# Changing an antibody Fv against a Protofrankia carrier protein

A single cysteine, the only one in the target sequence, sits in a helix among the residues this antibody faces. The target is a carrier domain-containing protein from Protofrankia, possibly just one domain of it. Every structure and outcome here is a computed prediction, with no laboratory measurement behind it.

Target sequence: MSVEATGNTRSVVTPTTICEILVERAGADPDVFLGNEHLSLTELQIDSLAVLELQAVIVERFGVEIPDEAVTMTVSEIAAVVNENL

Starting antibody: VH: QVQLVQSGAEVKKPGASVKVSCKASGYTFTNYAIHWVRQAPGQGLEWMGWINMGNGVANYTQMFQGRVTMTRDTSISTAYMEVSRLRSDDTAVYYCARRVNKTSPYPNFEVWGKGTTVTVSS VL: QSALTQPPSASGSPGQSVTISCTGTSSDVGGINHVSWYQQHPGKAPKLMIYEVSKRPSGVPDRFSGSKSGNTASLTVSGLQAEDEADYYCSSSDAFGNSVFGGGTKLTVL

The predicted pose of the binder on its target:
Amino acid sequence: MSVEATGNTRSVVTPTTICEILVERAGADPDVFLGNEHLSLTELQIDSLAVLELQAVIVERFGVEIPDEAVTMTVSEIAAVVNENL
Amino acid sequence: QVQLVQSGAEVKKPGASVKVSCKASGYTFTNYAIHWVRQAPGQGLEWMGWINMGNGVANYTQMFQGRVTMTRDTSISTAYMEVSRLRSDDTAVYYCARRVNKTSPYPNFEVWGKGTTVTVSS
Amino acid sequence: QSALTQPPSASGSPGQSVTISCTGTSSDVGGINHVSWYQQHPGKAPKLMIYEVSKRPSGVPDRFSGSKSGNTASLTVSGLQAEDEADYYCSSSDAFGNSVFGGGTKLTVL
Repeated sequence: MSVEATGNTRSVVTPTTICEILVERAGADPDVFLGNEHLSLTELQIDSLAVLELQAVIVERFGVEIPDEAVTMTVSEIAAVVNENL
Repeated sequence: QVQLVQSGAEVKKPGASVKVSCKASGYTFTNYAIHWVRQAPGQGLEWMGWINMGNGVANYTQMFQGRVTMTRDTSISTAYMEVSRLRSDDTAVYYCARRVNKTSPYPNFEVWGKGTTVTVSS
Repeated sequence: QSALTQPPSASGSPGQSVTISCTGTSSDVGGINHVSWYQQHPGKAPKLMIYEVSKRPSGVPDRFSGSKSGNTASLTVSGLQAEDEADYYCSSSDAFGNSVFGGGTKLTVL
């Protein structure tokens, strides 16, 4: 993947990074992601409150605003949007 | 009490297949993935892959891709792992395992079956 | 693919502290930010001792502790007891469930 080095560059946000935040900060079930990488947050039944928490954490950690439409995106798509705007 | 009860020991010849079962109890079976880990005699632990019990999708390490099949039967809360085209170096104890803590994004295998010994000998 | 590197053996006397290292990379499943530690006695299934680098599951005594520095995670067993003699494995995972184990360290209590 695109994550190669730490300590000398900004962190590359990965799909795993998005899952971490959703589980740790928004209470998502970690098992729903297994084999479901192609599903949007809505299809994973991750609600809009969890998306608001994700947005807040991403701003806090990376200084990037992700749109409310993130609810219709996959975790990989969200990671790509964050990386494109670092 | 969460339990994973595995099928008994198997002796197989090279070229055969083996299918190990892992019966779950004490929880909602479809809410937790099952991971499979093996350990050859005198060797370390080797993670093989997982199966999502809700959707039936499995993922395998590259070493096992094409030779291992993980399945489940939700009506009897049982996971299965099958290794085909067995070789002598497939001799190992095969474990099923599951997380307990859902607040961690990462697997933390707290619940283990007791293991199923598979011996492959000519 | 990255492997987690552990020393093959470690030892200590009762009451001492022993530290077991686990060295990986920061760039894949072999990274140490998400390390778990397992204890395995002969003939038994592994037992989770530490997860997420430094957290203990319920029932694991506080003399087992985990930490990391750079690309190396460490398991420290303080107040070493005879029953701590076992094999110890580190493991790293990603949020999609992919996992790898280190090669294991045999801890001997002298």

Residues are numbered sequentially along each chain, not by an antibody scheme. Antibody residues are labelled heavy-chain or light-chain; all others belong to the target. Each step alters the parent sequence, meaning the best design so far, and is compared with it.

At the start, light-chain Phe96 in CDR-L3 nestles among Pro15, Cys19, Phe33, Glu37 and Val75. The heavy-chain CDR-H3 loop lies along Thr16, Glu20 and Val23, while CDR-H2 meets Leu34 and Gly35.

1. Heavy-chain Ser104→Arg/light-chain Ser26→Thr is predicted to bind much more weakly. The heavy-chain serine, in CDR-H3, only grazes Val23 and Pro30, and the light-chain serine, in CDR-L1, brushes Thr6. The variant has no reliably modelled pose. A long, charged arginine may fit poorly beside nonpolar side chains, but either change could be responsible.

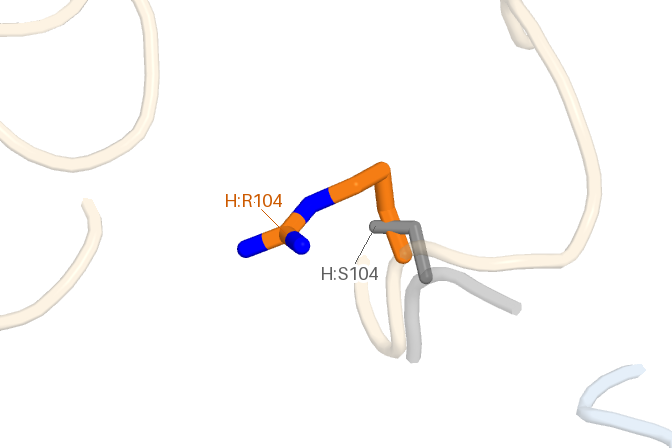
Heavy-chain Ser104→Arg, with no target residue near enough to draw; close-ups show old side chains in gray, new ones in orange and target residues in blue. Here and below, any dashes link polar atoms that lie close in one sampled model; a bond that most other predictions lack is treated as absent in the text.

2. Light-chain Gly31→Arg is predicted to diminish binding sharply. This CDR-L1 glycine makes no lasting contact, and with arginine the complex cannot be placed with confidence. The contacts offer no explanation, so the parent sequence simply stays.

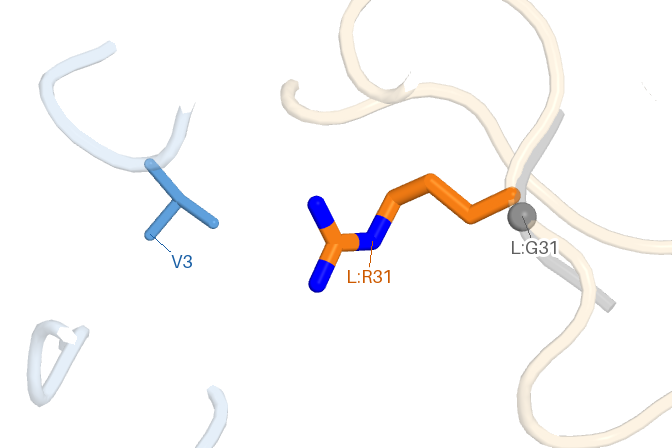
Light-chain Gly31→Arg, laid onto the parent's pose, with target Val3.

3. With heavy-chain Tyr106→Gly/light-chain Gly97→Ile, predicted binding is far weaker. The CDR-H3 tyrosine rests against Thr16 and Glu20, while the CDR-L3 glycine just reaches Leu34. No dependable pose remains. Removing the ring plausibly costs packing on the helix, though the added isoleucine could also crowd its loop.

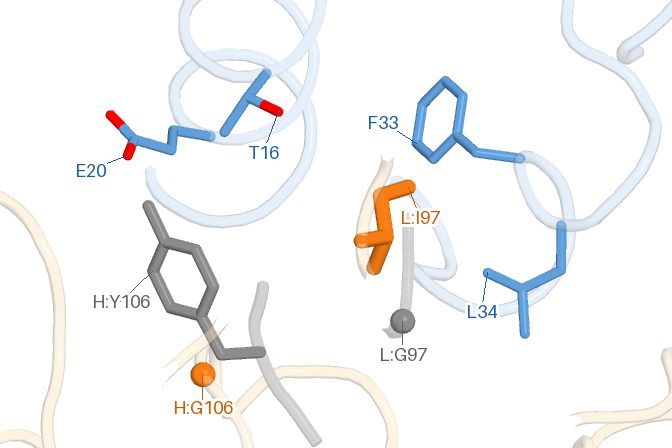
Light-chain Gly97→Ile/heavy-chain Tyr106→Gly, laid onto the parent's pose, with target Thr16, Glu20, Phe33 and Leu34.

4. Heavy-chain Pro105→Val/Pro107→Phe is predicted to bind more tightly. Within CDR-H3, position 105 keeps Glu20 and Val23 but trades Glu24 for Cys19, and position 107, previously without a steady partner, now leans on Leu34. Light-chain Asp28 gains hydrogen bonds to Thr14 and Thr16, while heavy-chain Asn52 and Asn55 lose theirs to the Leu34 backbone. Better nonpolar packing probably helps, and removing two prolines may let the loop settle differently. The pair is carried forward, sharing the credit.

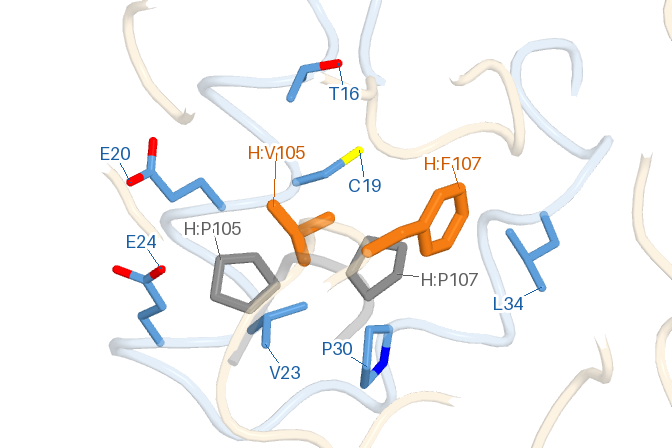
Heavy-chain Pro105→Val/Pro107→Phe, with target Cys19, Glu20, Val23, Leu34 and neighbours.

5. Heavy-chain Val105→Met/light-chain Ala95→Glu is predicted to bind far more weakly. In the parent, both residues touch Cys19, and the CDR-L3 alanine also lies against Thr16, hydrogen-bonding to it through its backbone. The variant yields no trustworthy pose. Two longer side chains, one charged, may be too much for this closely covered stretch of helix.

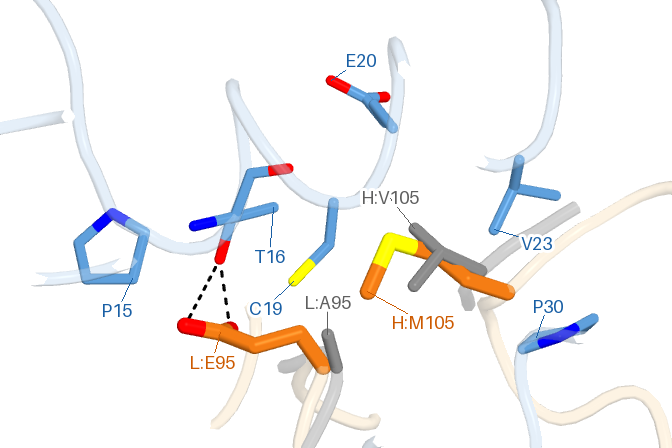
Heavy-chain Val105→Met/light-chain Ala95→Glu, with target Thr16, Cys19, Glu20, Val23 and neighbours.

6. Heavy-chain Lys102→Arg/light-chain Phe96→Leu is predicted to diminish binding greatly. The CDR-H3 arginine keeps the lysine's salt bridge to Asp29 but not the one to Asp31. The leucine still reaches Pro15 and Glu37, yet gives up Cys19, Phe33, Val75 and a backbone hydrogen bond with Gly35. Heavy-chain Asn52 regains its bond to Leu34. Leucine seems too small to replace the aromatic ring, although the lost salt bridge may contribute.

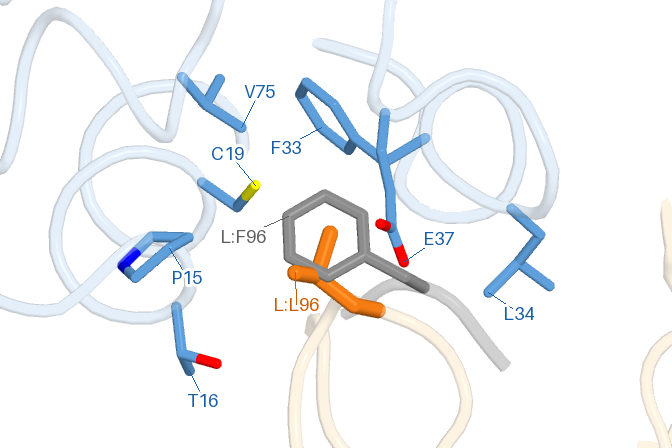
Light-chain Phe96→Leu, with target Pro15, Cys19, Phe33, Glu37, Val75 and neighbours.

7. Heavy-chain Asn52→Lys is predicted to boost binding. By now this CDR-H2 asparagine scarcely meets Asp31. Lysine hydrogen-bonds to the backbones of Asp31 and Leu34 and lies against Leu34, restoring the kind of contact the position had at the start. Its extra reach probably spans the gap, and its positive tip suits backbone carbonyls. Lysine joins the parent sequence.

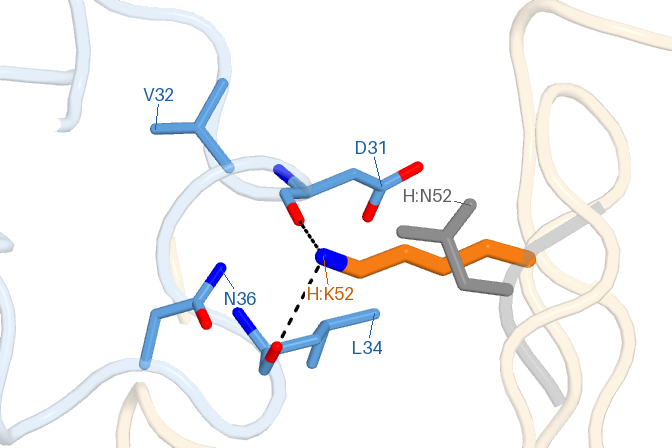
Heavy-chain Asn52→Lys, with target Asp31, Val32, Leu34 and Asn36.

8. Light-chain Ser27→Glu/Ala95→Gln is predicted to bind much more weakly. Position 27 in CDR-L1 stays clear of the target. The glutamine still touches Thr16 and Cys19 and hydrogen-bonds to Thr16, but light-chain Phe96 loses Pro15 and Cys19, and light-chain Asp28 no longer rests on Thr14. The likely cause is that the larger residue at 95 displaces its neighbour's ring.

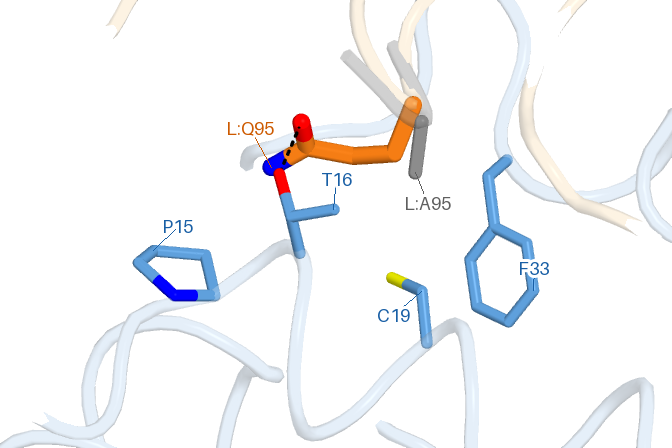
Light-chain Ala95→Gln, with target Pro15, Thr16, Cys19 and Phe33.

9. Heavy-chain Tyr32→Glu/light-chain Gly31→Glu leaves predicted binding about the same. The CDR-H1 position only skims Asp31 with either side chain, and the new light-chain glutamate just brushes Thr14. Heavy-chain Lys102 loses its packing against Asp29. Neither acid finds a firm partner, and neither is kept.

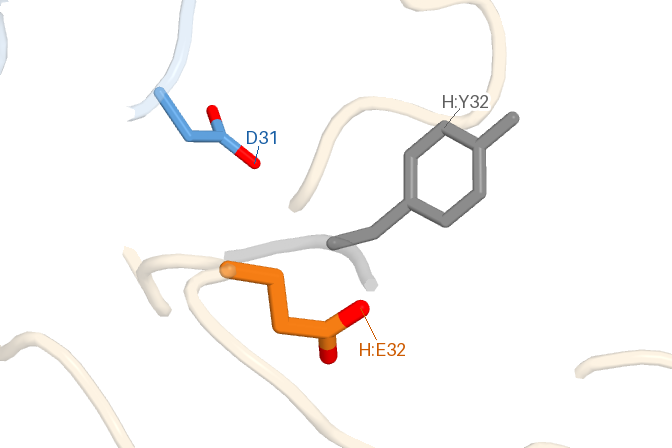
Heavy-chain Tyr32→Glu, with target Asp31.

10. For light-chain Ala95→Arg, the prediction is a steep loss of binding. Arginine adds Pro15 to the alanine's contacts with Thr16 and Cys19, and hydrogen-bonds to Thr16. As in step 8, however, light-chain Phe96 is parted from Pro15 and Cys19, and light-chain Asp28 loses packing on Thr14. This change stands alone, so it pins the loss on position 95. Acidic, neutral and basic replacements have all appeared in poor variants, suggesting that size matters more than charge.

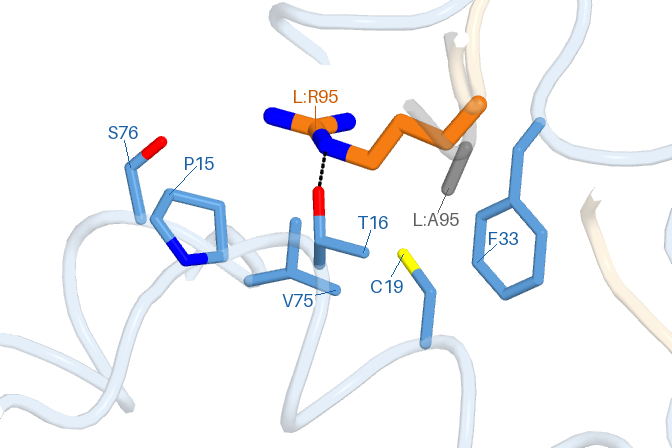
Light-chain Ala95→Arg, with target Pro15, Thr16, Cys19, Phe33 and neighbours.

11. Heavy-chain Val100→Leu/Phe109→Tyr is predicted to bind about as tightly as the parent. Both positions belong to CDR-H3, but neither has a steady target contact before or after. Such conservative swaps away from the interface appear to be tolerated without adding anything, and the parent stays.

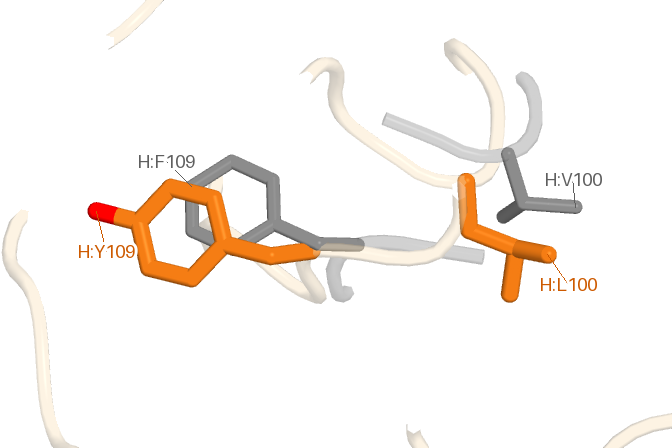
Heavy-chain Val100→Leu/Phe109→Tyr, with no target residue near enough to draw.

12. Heavy-chain Val105→Tyr/light-chain Phe96→Arg is predicted to diminish binding severely. The pose moves, and the tyrosine leaves the valine's Glu20 and Val23 for Pro15, Thr16 and Glu37, retaining Cys19. The arginine loses the phenylalanine's packing and only grazes Glu37, while light-chain Ala95 loses Thr16 and Cys19. A charged group probably suits this largely nonpolar patch badly, and the tyrosine moving into it evidently does not compensate.

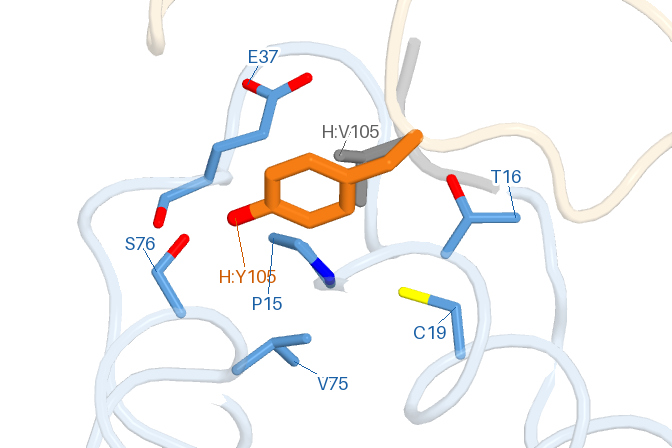
Heavy-chain Val105→Tyr, with the old binder laid onto the new pose, beside target Pro15, Thr16, Cys19, Glu37 and neighbours.

13. Light-chain Ser26→Val/Asn33→Asp makes little difference to predicted binding. Neither CDR-L1 position had a steady partner; now the valine lies against Arg10 and the aspartate forms a salt bridge with it. The contacts alone do not explain the lack of gain, though salt bridges at an exposed edge often barely repay the water they displace. The pair is set aside.

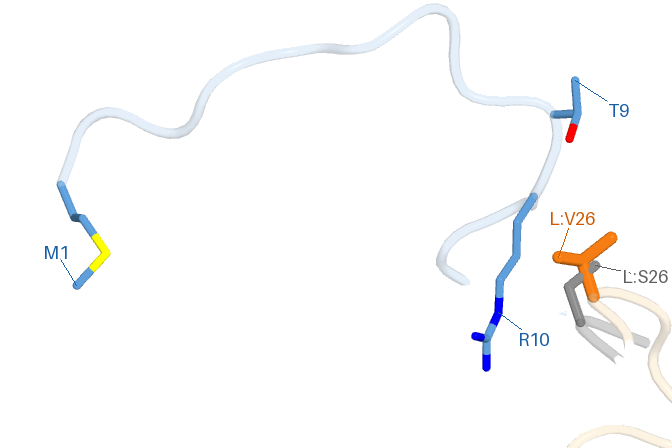
Light-chain Ser26→Val, with target Met1, Thr9 and Arg10.

14. Heavy-chain Ala33→Gly/light-chain Gly31→Arg is predicted to bind more tightly. The CDR-H1 position loses its backbone hydrogen bond to Asp31, and the pose shifts. The arginine hydrogen-bonds to the backbones of Ser11 and Val12 and lies along Val12 and Thr14. Light-chain Asp28 gains contacts with Pro15 and the Thr16 backbone. Heavy-chain Arg99 meets Leu34 as heavy-chain Lys52 leaves it, and heavy-chain Trp50 loses Gly35. Both changes are carried forward. The same arginine fared badly in step 2, so its value apparently depends on the accompanying glycine, the changes kept since, or both.

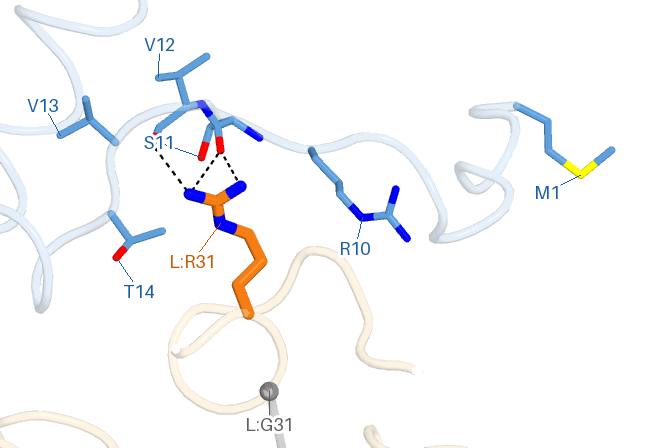
Light-chain Gly31→Arg, with target Ser11, Val12, Thr14 and neighbours.

15. Light-chain Arg31→Gly is predicted to bind far more weakly. The contacts with Ser11, Val12 and Thr14 disappear, the pose moves again, and heavy-chain Arg99 loses Leu34. Even relief of the close approach between the negative charges of light-chain Asp28 and target Glu37 does not make up for this. The reversal isolates the arginine as important in this background, and it is retained.

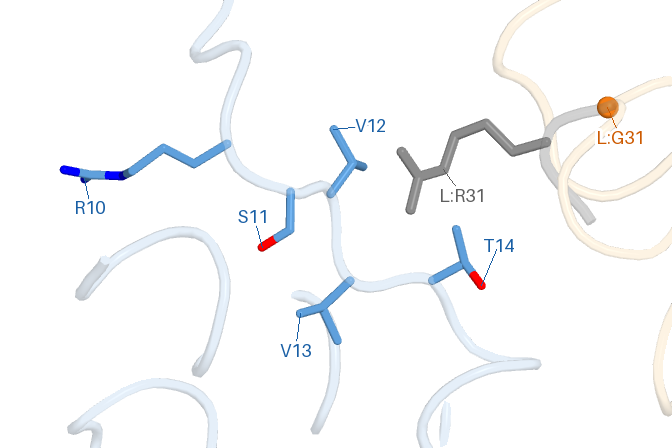
Light-chain Arg31→Gly, with target Ser11, Val12, Thr14 and neighbours.

The best design is that of step 14, carrying heavy-chain Ala33→Gly/Asn52→Lys/Pro105→Val/Pro107→Phe and light-chain Gly31→Arg. It is predicted to bind far more tightly than the start, with a confidently modelled interface.

Final antibody: VH: QVQLVQSGAEVKKPGASVKVSCKASGYTFTNYGIHWVRQAPGQGLEWMGWIKMGNGVANYTQMFQGRVTMTRDTSISTAYMEVSRLRSDDTAVYYCARRVNKTSVYFNFEVWGKGTTVTVSS VL: QSALTQPPSASGSPGQSVTISCTGTSSDVGRINHVSWYQQHPGKAPKLMIYEVSKRPSGVPDRFSGSKSGNTASLTVSGLQAEDEADYYCSSSDAFGNSVFGGGTKLTVL

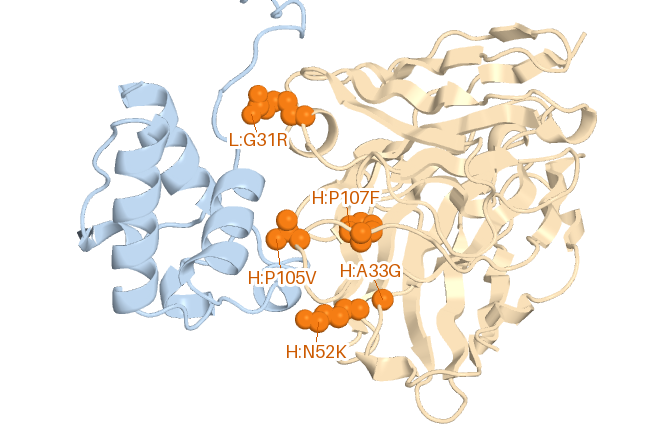
The final complex, with the target pale blue, the antibody pale orange and the side chains that differ from the start as orange spheres.

For this target, the predictions favor close coverage of the helix around Cys19. They point to an aromatic ring at light-chain 96, set among Pro15, Cys19, Phe33 and Val75, with a small alanine beside it at 95. On the heavy chain, compact Val105 covers Cys19, Glu20 and Val23, Tyr106 lies on Thr16 and hydrogen-bonds to Glu20, and Trp50 and Arg99 rest on Leu34. Along the neighbouring target segment, light-chain Asp28 hydrogen-bonds to Thr14 and Thr16, and light-chain Arg31 reaches the backbone of Ser11 and Val12, a benefit seen only in the later background.

The predictions argue against long side chains at light-chain 95. Less directly, because these changes came in pairs, they also argue against losing the ring at light-chain 96 or heavy-chain 106 and against enlarging heavy-chain Val105. A new contact is worth little if it sits at the rim, and can be costly if it displaces packing at the centre.